Client: My target is a BolA-like protein from Eumetazoa: MATEEKPIETAILKVLKEKLQPKHLEVINESYMHNVPKGAETHFKVYIVADEFESMTLIKRHRLVNGILKEALDWKFPHALSIDAKSTSQWDPNYATEKSPNCKGGFGK

The starting binder is this nanobody: QLQLVESGGGLVQAGGSMRLSCAASRNIADYLVGWHRQAPGKQRELVAKIYDTMPEYADSVKGRFTISRDNTKNTVYLQMNSLKVEDTAVYYCAAYNYYTGAEYWGQGTQVTVSS

The predicted pose of the binder on its target:
Amino acid sequence: MATEEKPIETAILKVLKEKLQPKHLEVINESYMHNVPKGAETHFKVYIVADEFESMTLIKRHRLVNGILKEALDWKFPHALSIDAKSTSQWDPNYATEKSPNCKGGFGK
Amino acid sequence: QLQLVESGGGLVQAGGSMRLSCAASRNIADYLVGWHRQAPGKQRELVAKIYDTMPEYADSVKGRFTISRDNTKNTVYLQMNSLKVEDTAVYYCAAYNYYTGAEYWGQGTQVTVSS
């Protein structure tokens, strides 16, 4: 029994993994914060950590990620997309874990 | 099954105006709707898109084209002002449902801008 859902989220995950081999990648569907149908894919936040970003300014990182996603999603690119792009040296997985102490209920879903 | 039918194309002089209509066979208020165009020998490109009340435009048409929708008629419009010869193309309407992933295309309408 196949339940294929989340075509935009899945495409974002796939193409960023393929193009950038990130050390860490979170794709968060924030559509529920807006007046849209349940399961809609209109608002996303992308957290991405990659070695390739080490040699890039923040502006270049954002342009690279946006360019990859616009090519993959074309005209279906979500209207509201925010990107947090860090190099591996800028990312502390232990610190991020410590800063998210509450994984109960609606937070960590 | 959703059907999309474009209308309103034709011949117009440069500097003129034209309105395209995309009529849907059922309600499309929750769909992303886009107007695309393809000039001879070129790749199809997005011209304008609208989701809910939020339009976006290609740089080449900003300030000249306006996308809008009338949900009571299940219709999306493209108002094209200050037309240029380079706007000559077949214009296509497309609709995409962000929830289901379903995507539908019309058959297109020709717009020809003469100098």

How does it sit on the target?

Consultant: The structures are predicted, and each effect reflects a computed assessment of the interface rather than a measurement. Numbering is sequential along each chain, without an antibody scheme.

The interface centres on a target loop carrying Trp75 and Lys76. The binder surrounds that tryptophan with Leu32 in CDR1, framework residues His36 and Leu46, and Ala94, Tyr96 and Glu103 in CDR3. From CDR2, Lys49 hydrogen-bonds to the loop's backbone, while Tyr51 meets target Thr42 and Met54 meets target His79. The binder's Tyr98 and Tyr99 lie along a second target loop, between Lys38 and Thr42.

Client: What happens with K49L and Y51Q in CDR2?

Consultant: The design ranks far worse than the start. Leucine cannot make Lys49's hydrogen bonds to the backbone of target Trp75 and Phe77, and glutamine replaces the ring against target Thr42. Either loss may matter, but the new pose is too uncertain to tell.

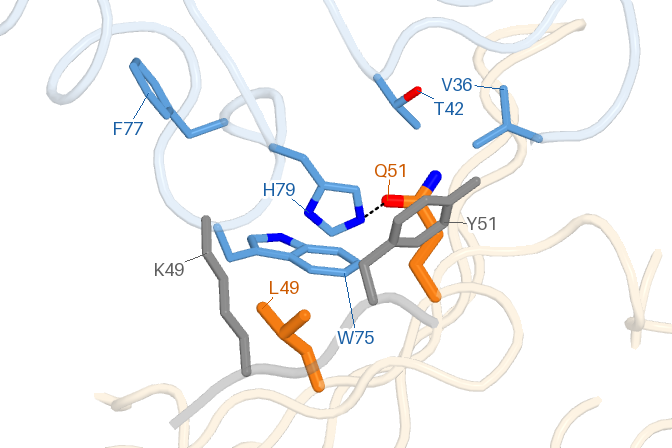
K49L and Y51Q near target Thr42, Trp75 and Phe77, with old side chains gray, new ones orange and target residues blue. The close-ups each come from a single predicted structure, whose polar contacts are dashed; only those that persist from model to model count as bonds in the text.

Client: And V33I with Y96R?

Consultant: Predicted binding is weaker than for the start. Val33 in CDR1 only grazes target Trp75, whereas Tyr96 rests on target Ile8, Trp75 and Lys76. A positive arginine may suit that partly greasy, partly positive patch poorly, though no reliable pose emerges.

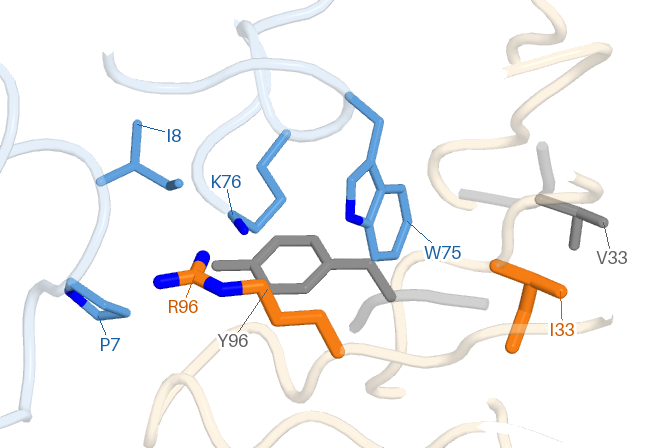
V33I and Y96R beside target Pro7, Ile8, Trp75 and Lys76.

Client: What about D30W and E103Q?

Consultant: This ranks worse than the start, and its placement is uncertain. Asp30 in CDR1 hardly reaches target Pro37, but Glu103 hydrogen-bonds to target Trp75 and forms a salt bridge with target Lys76. Neutral glutamine gives up that charge pairing, a plausible cost.

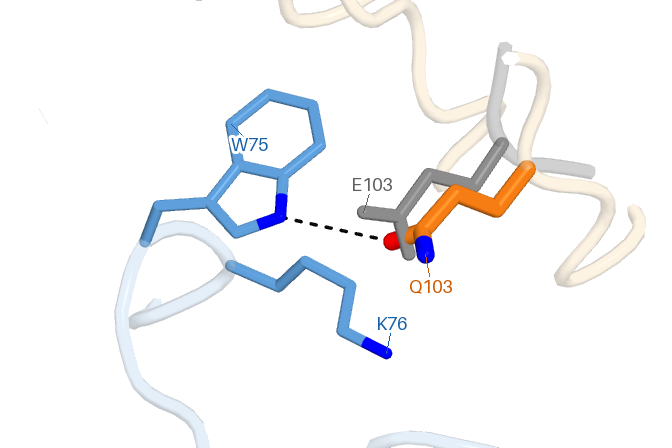
E103Q beside target Trp75 and Lys76.

Client: How do Y98K and E103W fare in CDR3?

Consultant: They are predicted to be very harmful, so the start stays. Tyr98 contacts target Ile8, Glu41 and Thr42 and hydrogen-bonds to the backbone of target Lys76. Removing both that ring and Glu103's charge probably undermines CDR3's hold, although the new contacts cannot be trusted.

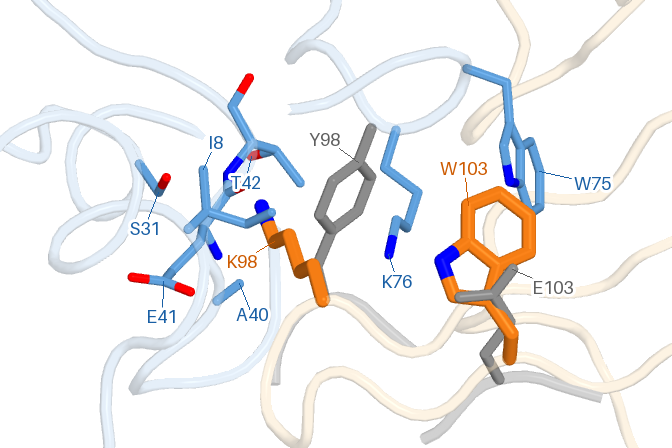
Y98K and E103W laid onto the earlier design's pose, near target Ile8, Glu41, Trp75 and Lys76.

Client: What do Y51T and Y99R do?

Consultant: Predicted affinity increases greatly, making this the best design so far, and both mutations carry forward. Thr51 keeps the contact with target Thr42 and adds Pro37. Arg99 only skims target Thr3 and Glu4, whereas the tyrosine lay against Lys38 and Gly39.

Elsewhere, binder Asp52 gains target Pro37, and Met54 gains target Thr42 and His43. Binder Tyr98 loses target Thr42 and its backbone hydrogen bond, and Glu103 loses its packing against target Lys76. CDR2 may be settling closer, but neither mutation can take the credit alone.

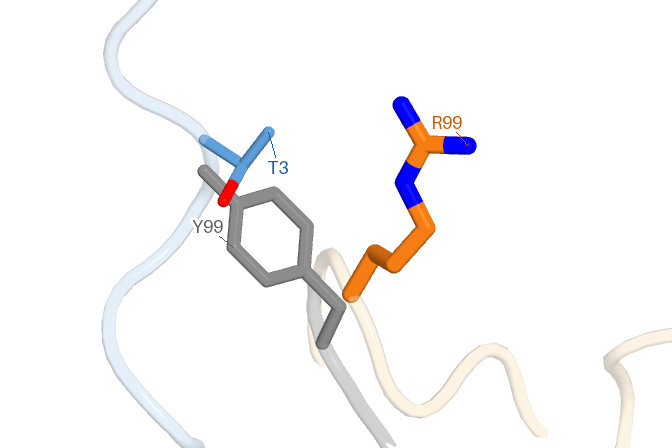
Y99R near target Thr3, with the old binder laid onto the new pose.

Client: From there, what about V33A and K49F?

Consultant: The result is expected to be a much weaker binder, and it has no dependable pose. Val33 is marginal to the interface, while Lys49 both lies against target Trp75 and bonds to that loop's backbone. Phenylalanine offers bulk without a side-chain hydrogen-bond donor, which may be the problem.

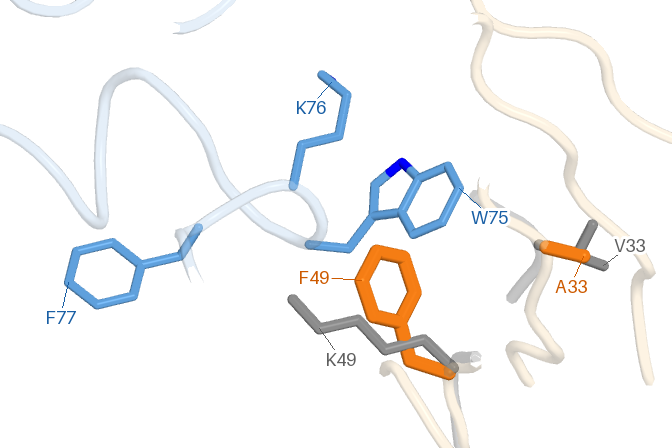
V33A and K49F laid onto the earlier design's pose, near target Trp75, Lys76 and Phe77.

Client: And E56D with R99G?

Consultant: The pair is predicted to be harmless, ranking about the same, and is not kept. In CDR2, the shorter Asp56 preserves glutamate's hydrogen bond and packing with target His79. Gly99, like the arginine, merely brushes the target's N-terminal segment, so that side chain seems dispensable.

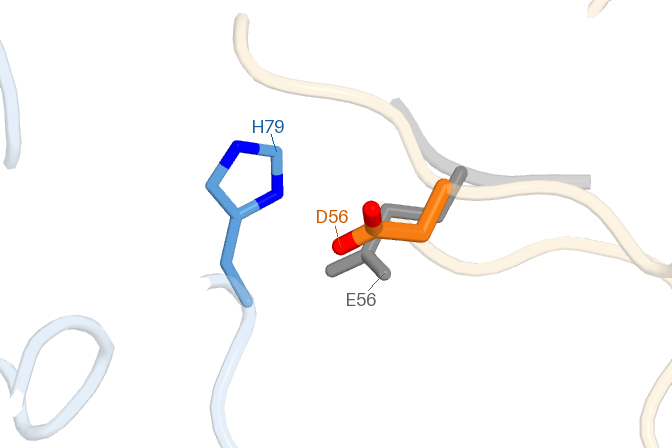
E56D beside target His79.

Client: What comes of Y98K with T100N?

Consultant: Predicted binding is far weaker. Tyr98 spans target Ile8, Ala40 and Glu41, whereas Lys98 meets only target Pro7. Asn100 loses threonine's faint contact with target Glu4 and Pro7. The ring may matter because it bridges the target's helix and loop.

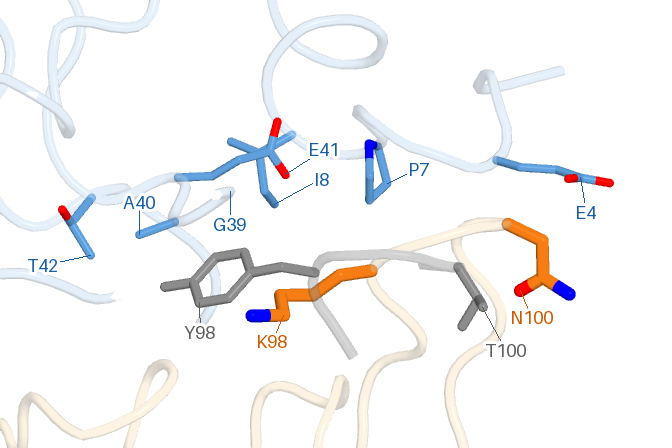
Y98K and T100N near target Pro7, Ile8, Ala40 and Glu41.

Client: How about L32V and Y96L?

Consultant: They rank far worse than the best design so far. Leu32 presses against target Trp75 and Lys76, but valine scarcely reaches the tryptophan. Leu96 keeps both of those partners yet loses target Ile8, and binder Tyr98 loses target Ile8 and Glu41. The smaller side chains apparently underfill the site.

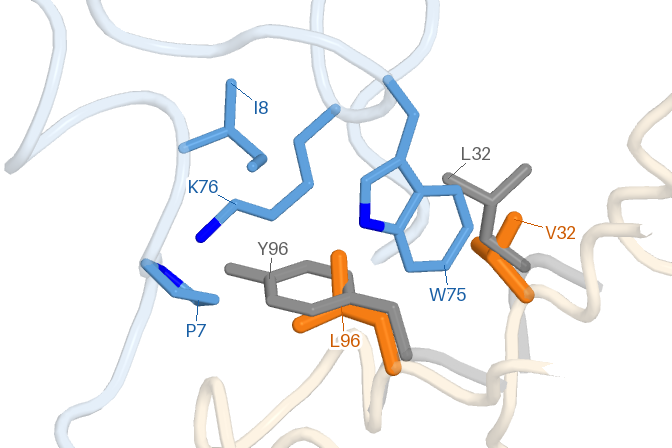
L32V and Y96L beside target Ile8, Trp75 and Lys76.

Client: What about A29Y with K49T?

Consultant: Predicted affinity decreases. Position 29 in CDR1 only grazes target Pro37 with either residue. Thr49 loses the hydrogen bonds to the backbone of target Trp75 and Phe77, and most of its contact with the tryptophan. Threonine is polar but probably too short.

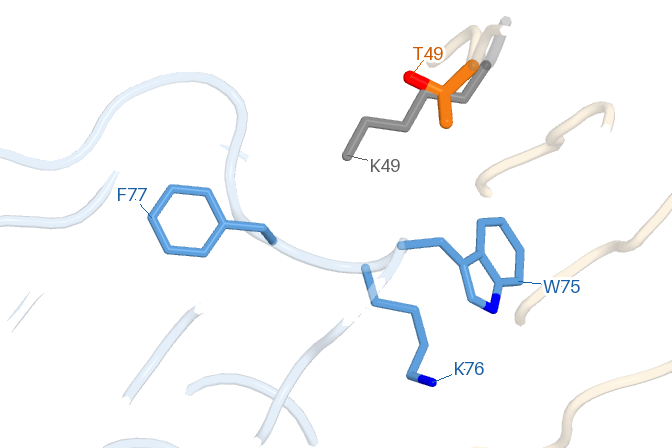
K49T beside target Trp75, Lys76 and Phe77.

Client: And M54N with Y98H?

Consultant: This design ranks far worse. Met54 covers target Thr42, His43 and His79, while asparagine retains only His79, adding a hydrogen bond to it. His98 keeps target Ala40 but loses Ile8 and Glu41. The new bond seems a poor trade for so much packing.

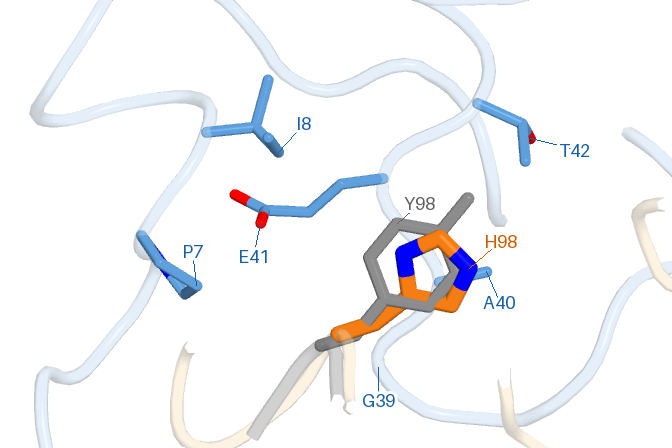
Y98H near target Ile8, Ala40 and Glu41.

Client: What do K49Y and Y96W give?

Consultant: A much weaker binder is expected. Tyrosine removes the amine that bonds to the target's backbone, and tryptophan may crowd the space Tyr96 fills beside target Ile8, Trp75 and Lys76. Without a trustworthy pose, both explanations are tentative.

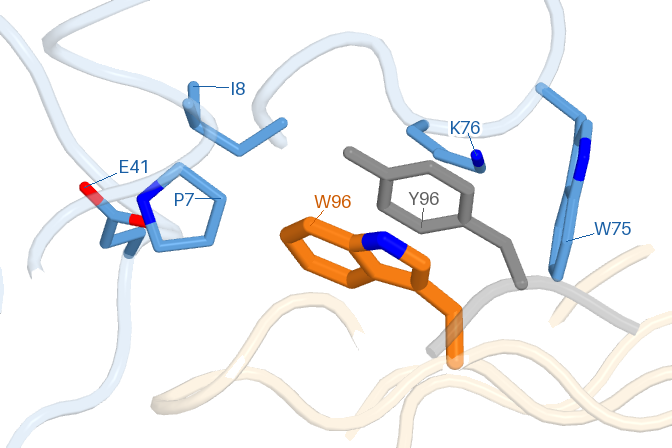
Y96W near target Pro7, Ile8, Trp75 and Lys76.

Client: How does E56D fare with Y96F?

Consultant: It ranks better and becomes the best design so far, with both mutations kept. Asp56 holds target His79 as glutamate did. Phe96 retains target Ile8, Trp75 and Lys76 and adds Pro7, while binder Met54 gains target Val36. Dropping the hydroxyl may suit the nonpolar helix residues. The earlier neutral design containing E56D also points toward Y96F, without isolating it.

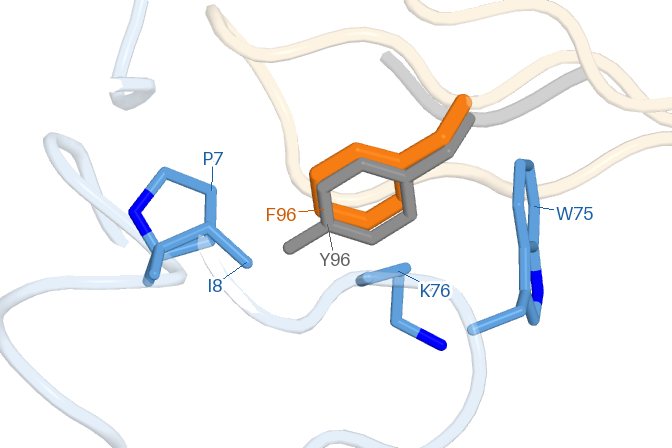
Y96F beside target Pro7, Ile8, Trp75 and Lys76.

Client: What about L32Q and Y98H on that design?

Consultant: Predicted affinity decreases sharply. Gln32 hydrogen-bonds to the backbone of target Trp75 but loses leucine's contact with target Lys76. His98 hydrogen-bonds to target Glu41 but loses tyrosine's contact with target Ala40. Again, added polar bonds do not appear to repay lost packing.

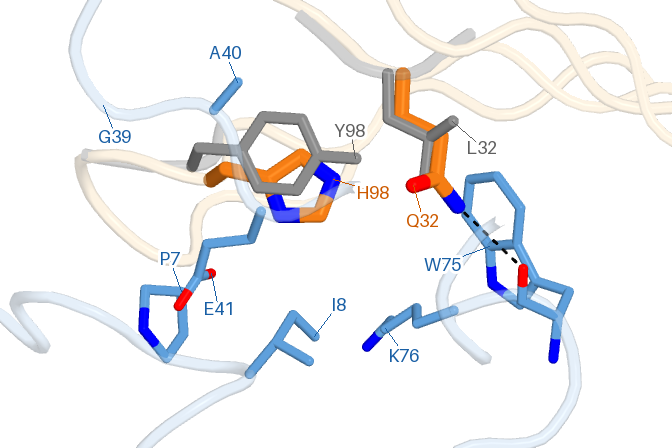
L32Q and Y98H near target Ala40, Glu41, Trp75 and Lys76.

Client: And F96L with Y98E?

Consultant: Together they are predicted to be very harmful. Both rings that meet target Ile8 disappear, and Glu98 could bring a negative charge near target Glu41. Repulsion is only a guess, since the binder has no reliable placement.

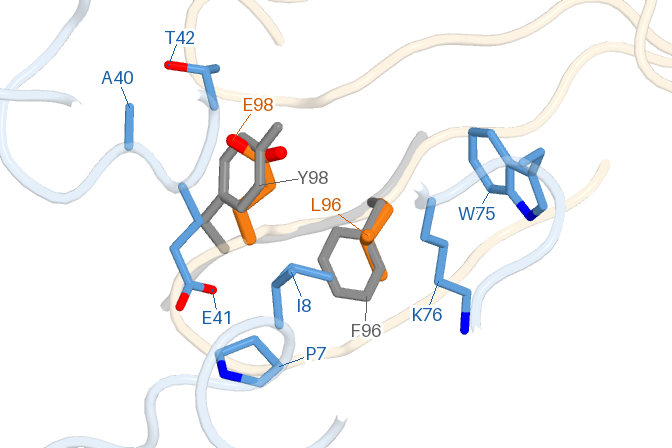
F96L and Y98E near target Ile8, Glu41, Trp75 and Lys76.

Client: What happens with P55Y and F96G?

Consultant: The design ranks far worse, with an uncertain pose. Pro55 in CDR2 hardly contacts target His79, though it may shape its own loop. Glycine removes the whole ring between the target's helix and its Trp75 loop, probably leaving a gap.

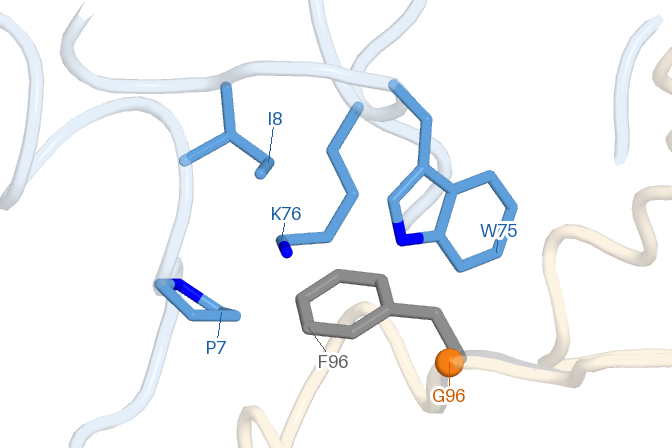
F96G laid onto the earlier design's pose, near target Pro7, Ile8, Trp75 and Lys76.

Client: How about T51M and D52G in CDR2?

Consultant: Predicted binding is stronger, so both mutations join the best design so far. Thr51 at this stage touches target Val36 and Thr42, whereas Met51 reaches target Pro37, Ala40 and Thr42. Gly52 largely gives up aspartate's contact with target Pro37. Flexible methionine may follow this loop more closely, perhaps with glycine making room, but their effects cannot be separated.

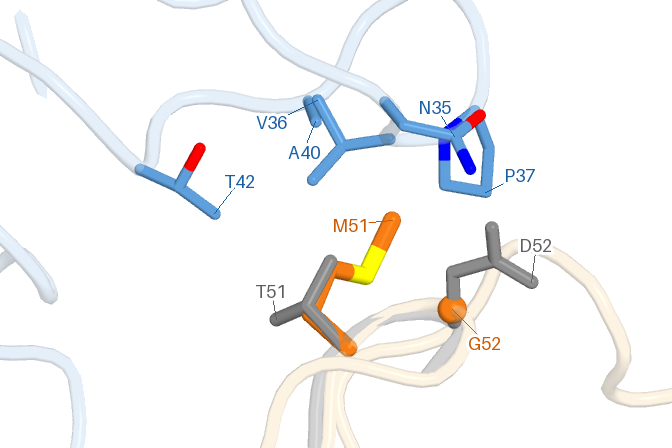
T51M and D52G near target Val36, Pro37, Ala40 and Thr42.

Client: And M51T with F96Q?

Consultant: That ranks worse. Thr51 keeps only target Thr42, and Gln96 keeps target Trp75 and Lys76 but loses Pro7 and Ile8. Binder Tyr98 also trades target Ile8 and Glu41 for Pro37 and Gly39, suggesting that CDR3 slips off the helix.

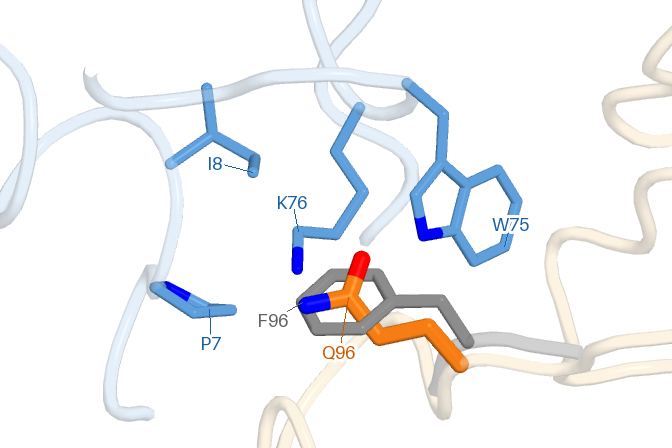
F96Q beside target Pro7, Ile8, Trp75 and Lys76.

Client: What about P55S with F96M?

Consultant: Predicted binding is far weaker. Ser55, like proline, only brushes target His79. Met96 keeps phenylalanine's partners except target Pro7, and binder Met54 loses target Thr42. These modest changes do not fully explain so large a drop; ring shape or proline's rigidity may matter.

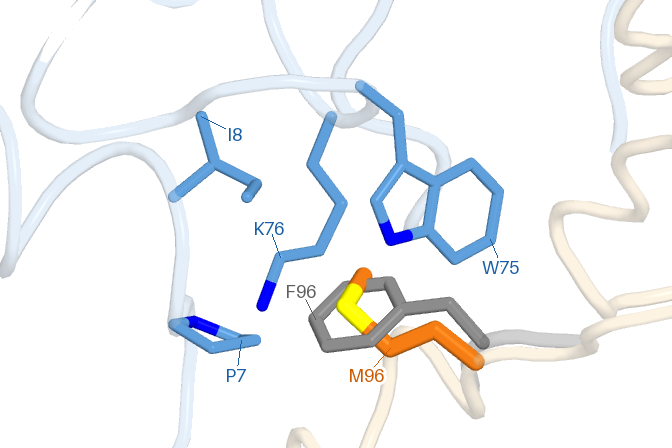
F96M beside target Pro7, Ile8, Trp75 and Lys76.

Client: Which design is best overall?

Consultant: The one carrying Y51M, D52G, E56D, Y96F and Y99R relative to the start. It ranks far better than the starting design, and its interface is predicted with confidence. Its sequence is: QLQLVESGGGLVQAGGSMRLSCAASRNIADYLVGWHRQAPGKQRELVAKIMGTMPDYADSVKGRFTISRDNTKNTVYLQMNSLKVEDTAVYYCAAFNYRTGAEYWGQGTQVTVSS

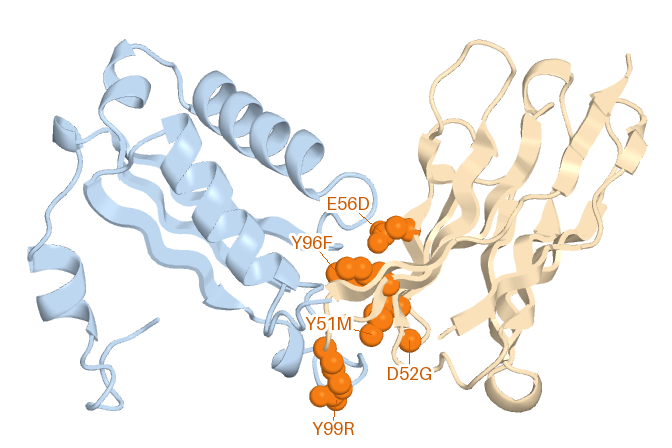
The whole final complex, with the target pale blue, the binder pale orange and side chains that differ from the start as orange spheres.

Client: So what does this target want from a binder?

Consultant: The predictions favor enclosing target Trp75 with the binder's Leu32, His36, Leu46, Ala94 and Phe96. Around that core they favor a long hydrogen-bond donor, Lys49, for the target's backbone, and an acid, Glu103, for target Trp75 and Lys76.

In CDR3 they favor phenylalanine at 96, reaching target Pro7 and Ile8, and tyrosine at 98, linking target Ile8 to Ala40 and Glu41. In CDR2 they favor flexible nonpolar side chains, Met51 and Met54, along the target from Val36 to His43, with Gly52 alongside. Either acid at binder position 56 serves target His79, and position 99 seems tolerant.

The predictions argue against replacing the binder's Lys49, removing Glu103's charge, shrinking Leu32, or trading packing for polar contacts at 32, 54 or 98. Every design with tryptophan or a nonaromatic residue at 96 also ranks lower. Because the mutations come in pairs, these preferences are inferences, firmest at 49, 96 and 98, where several designs agree.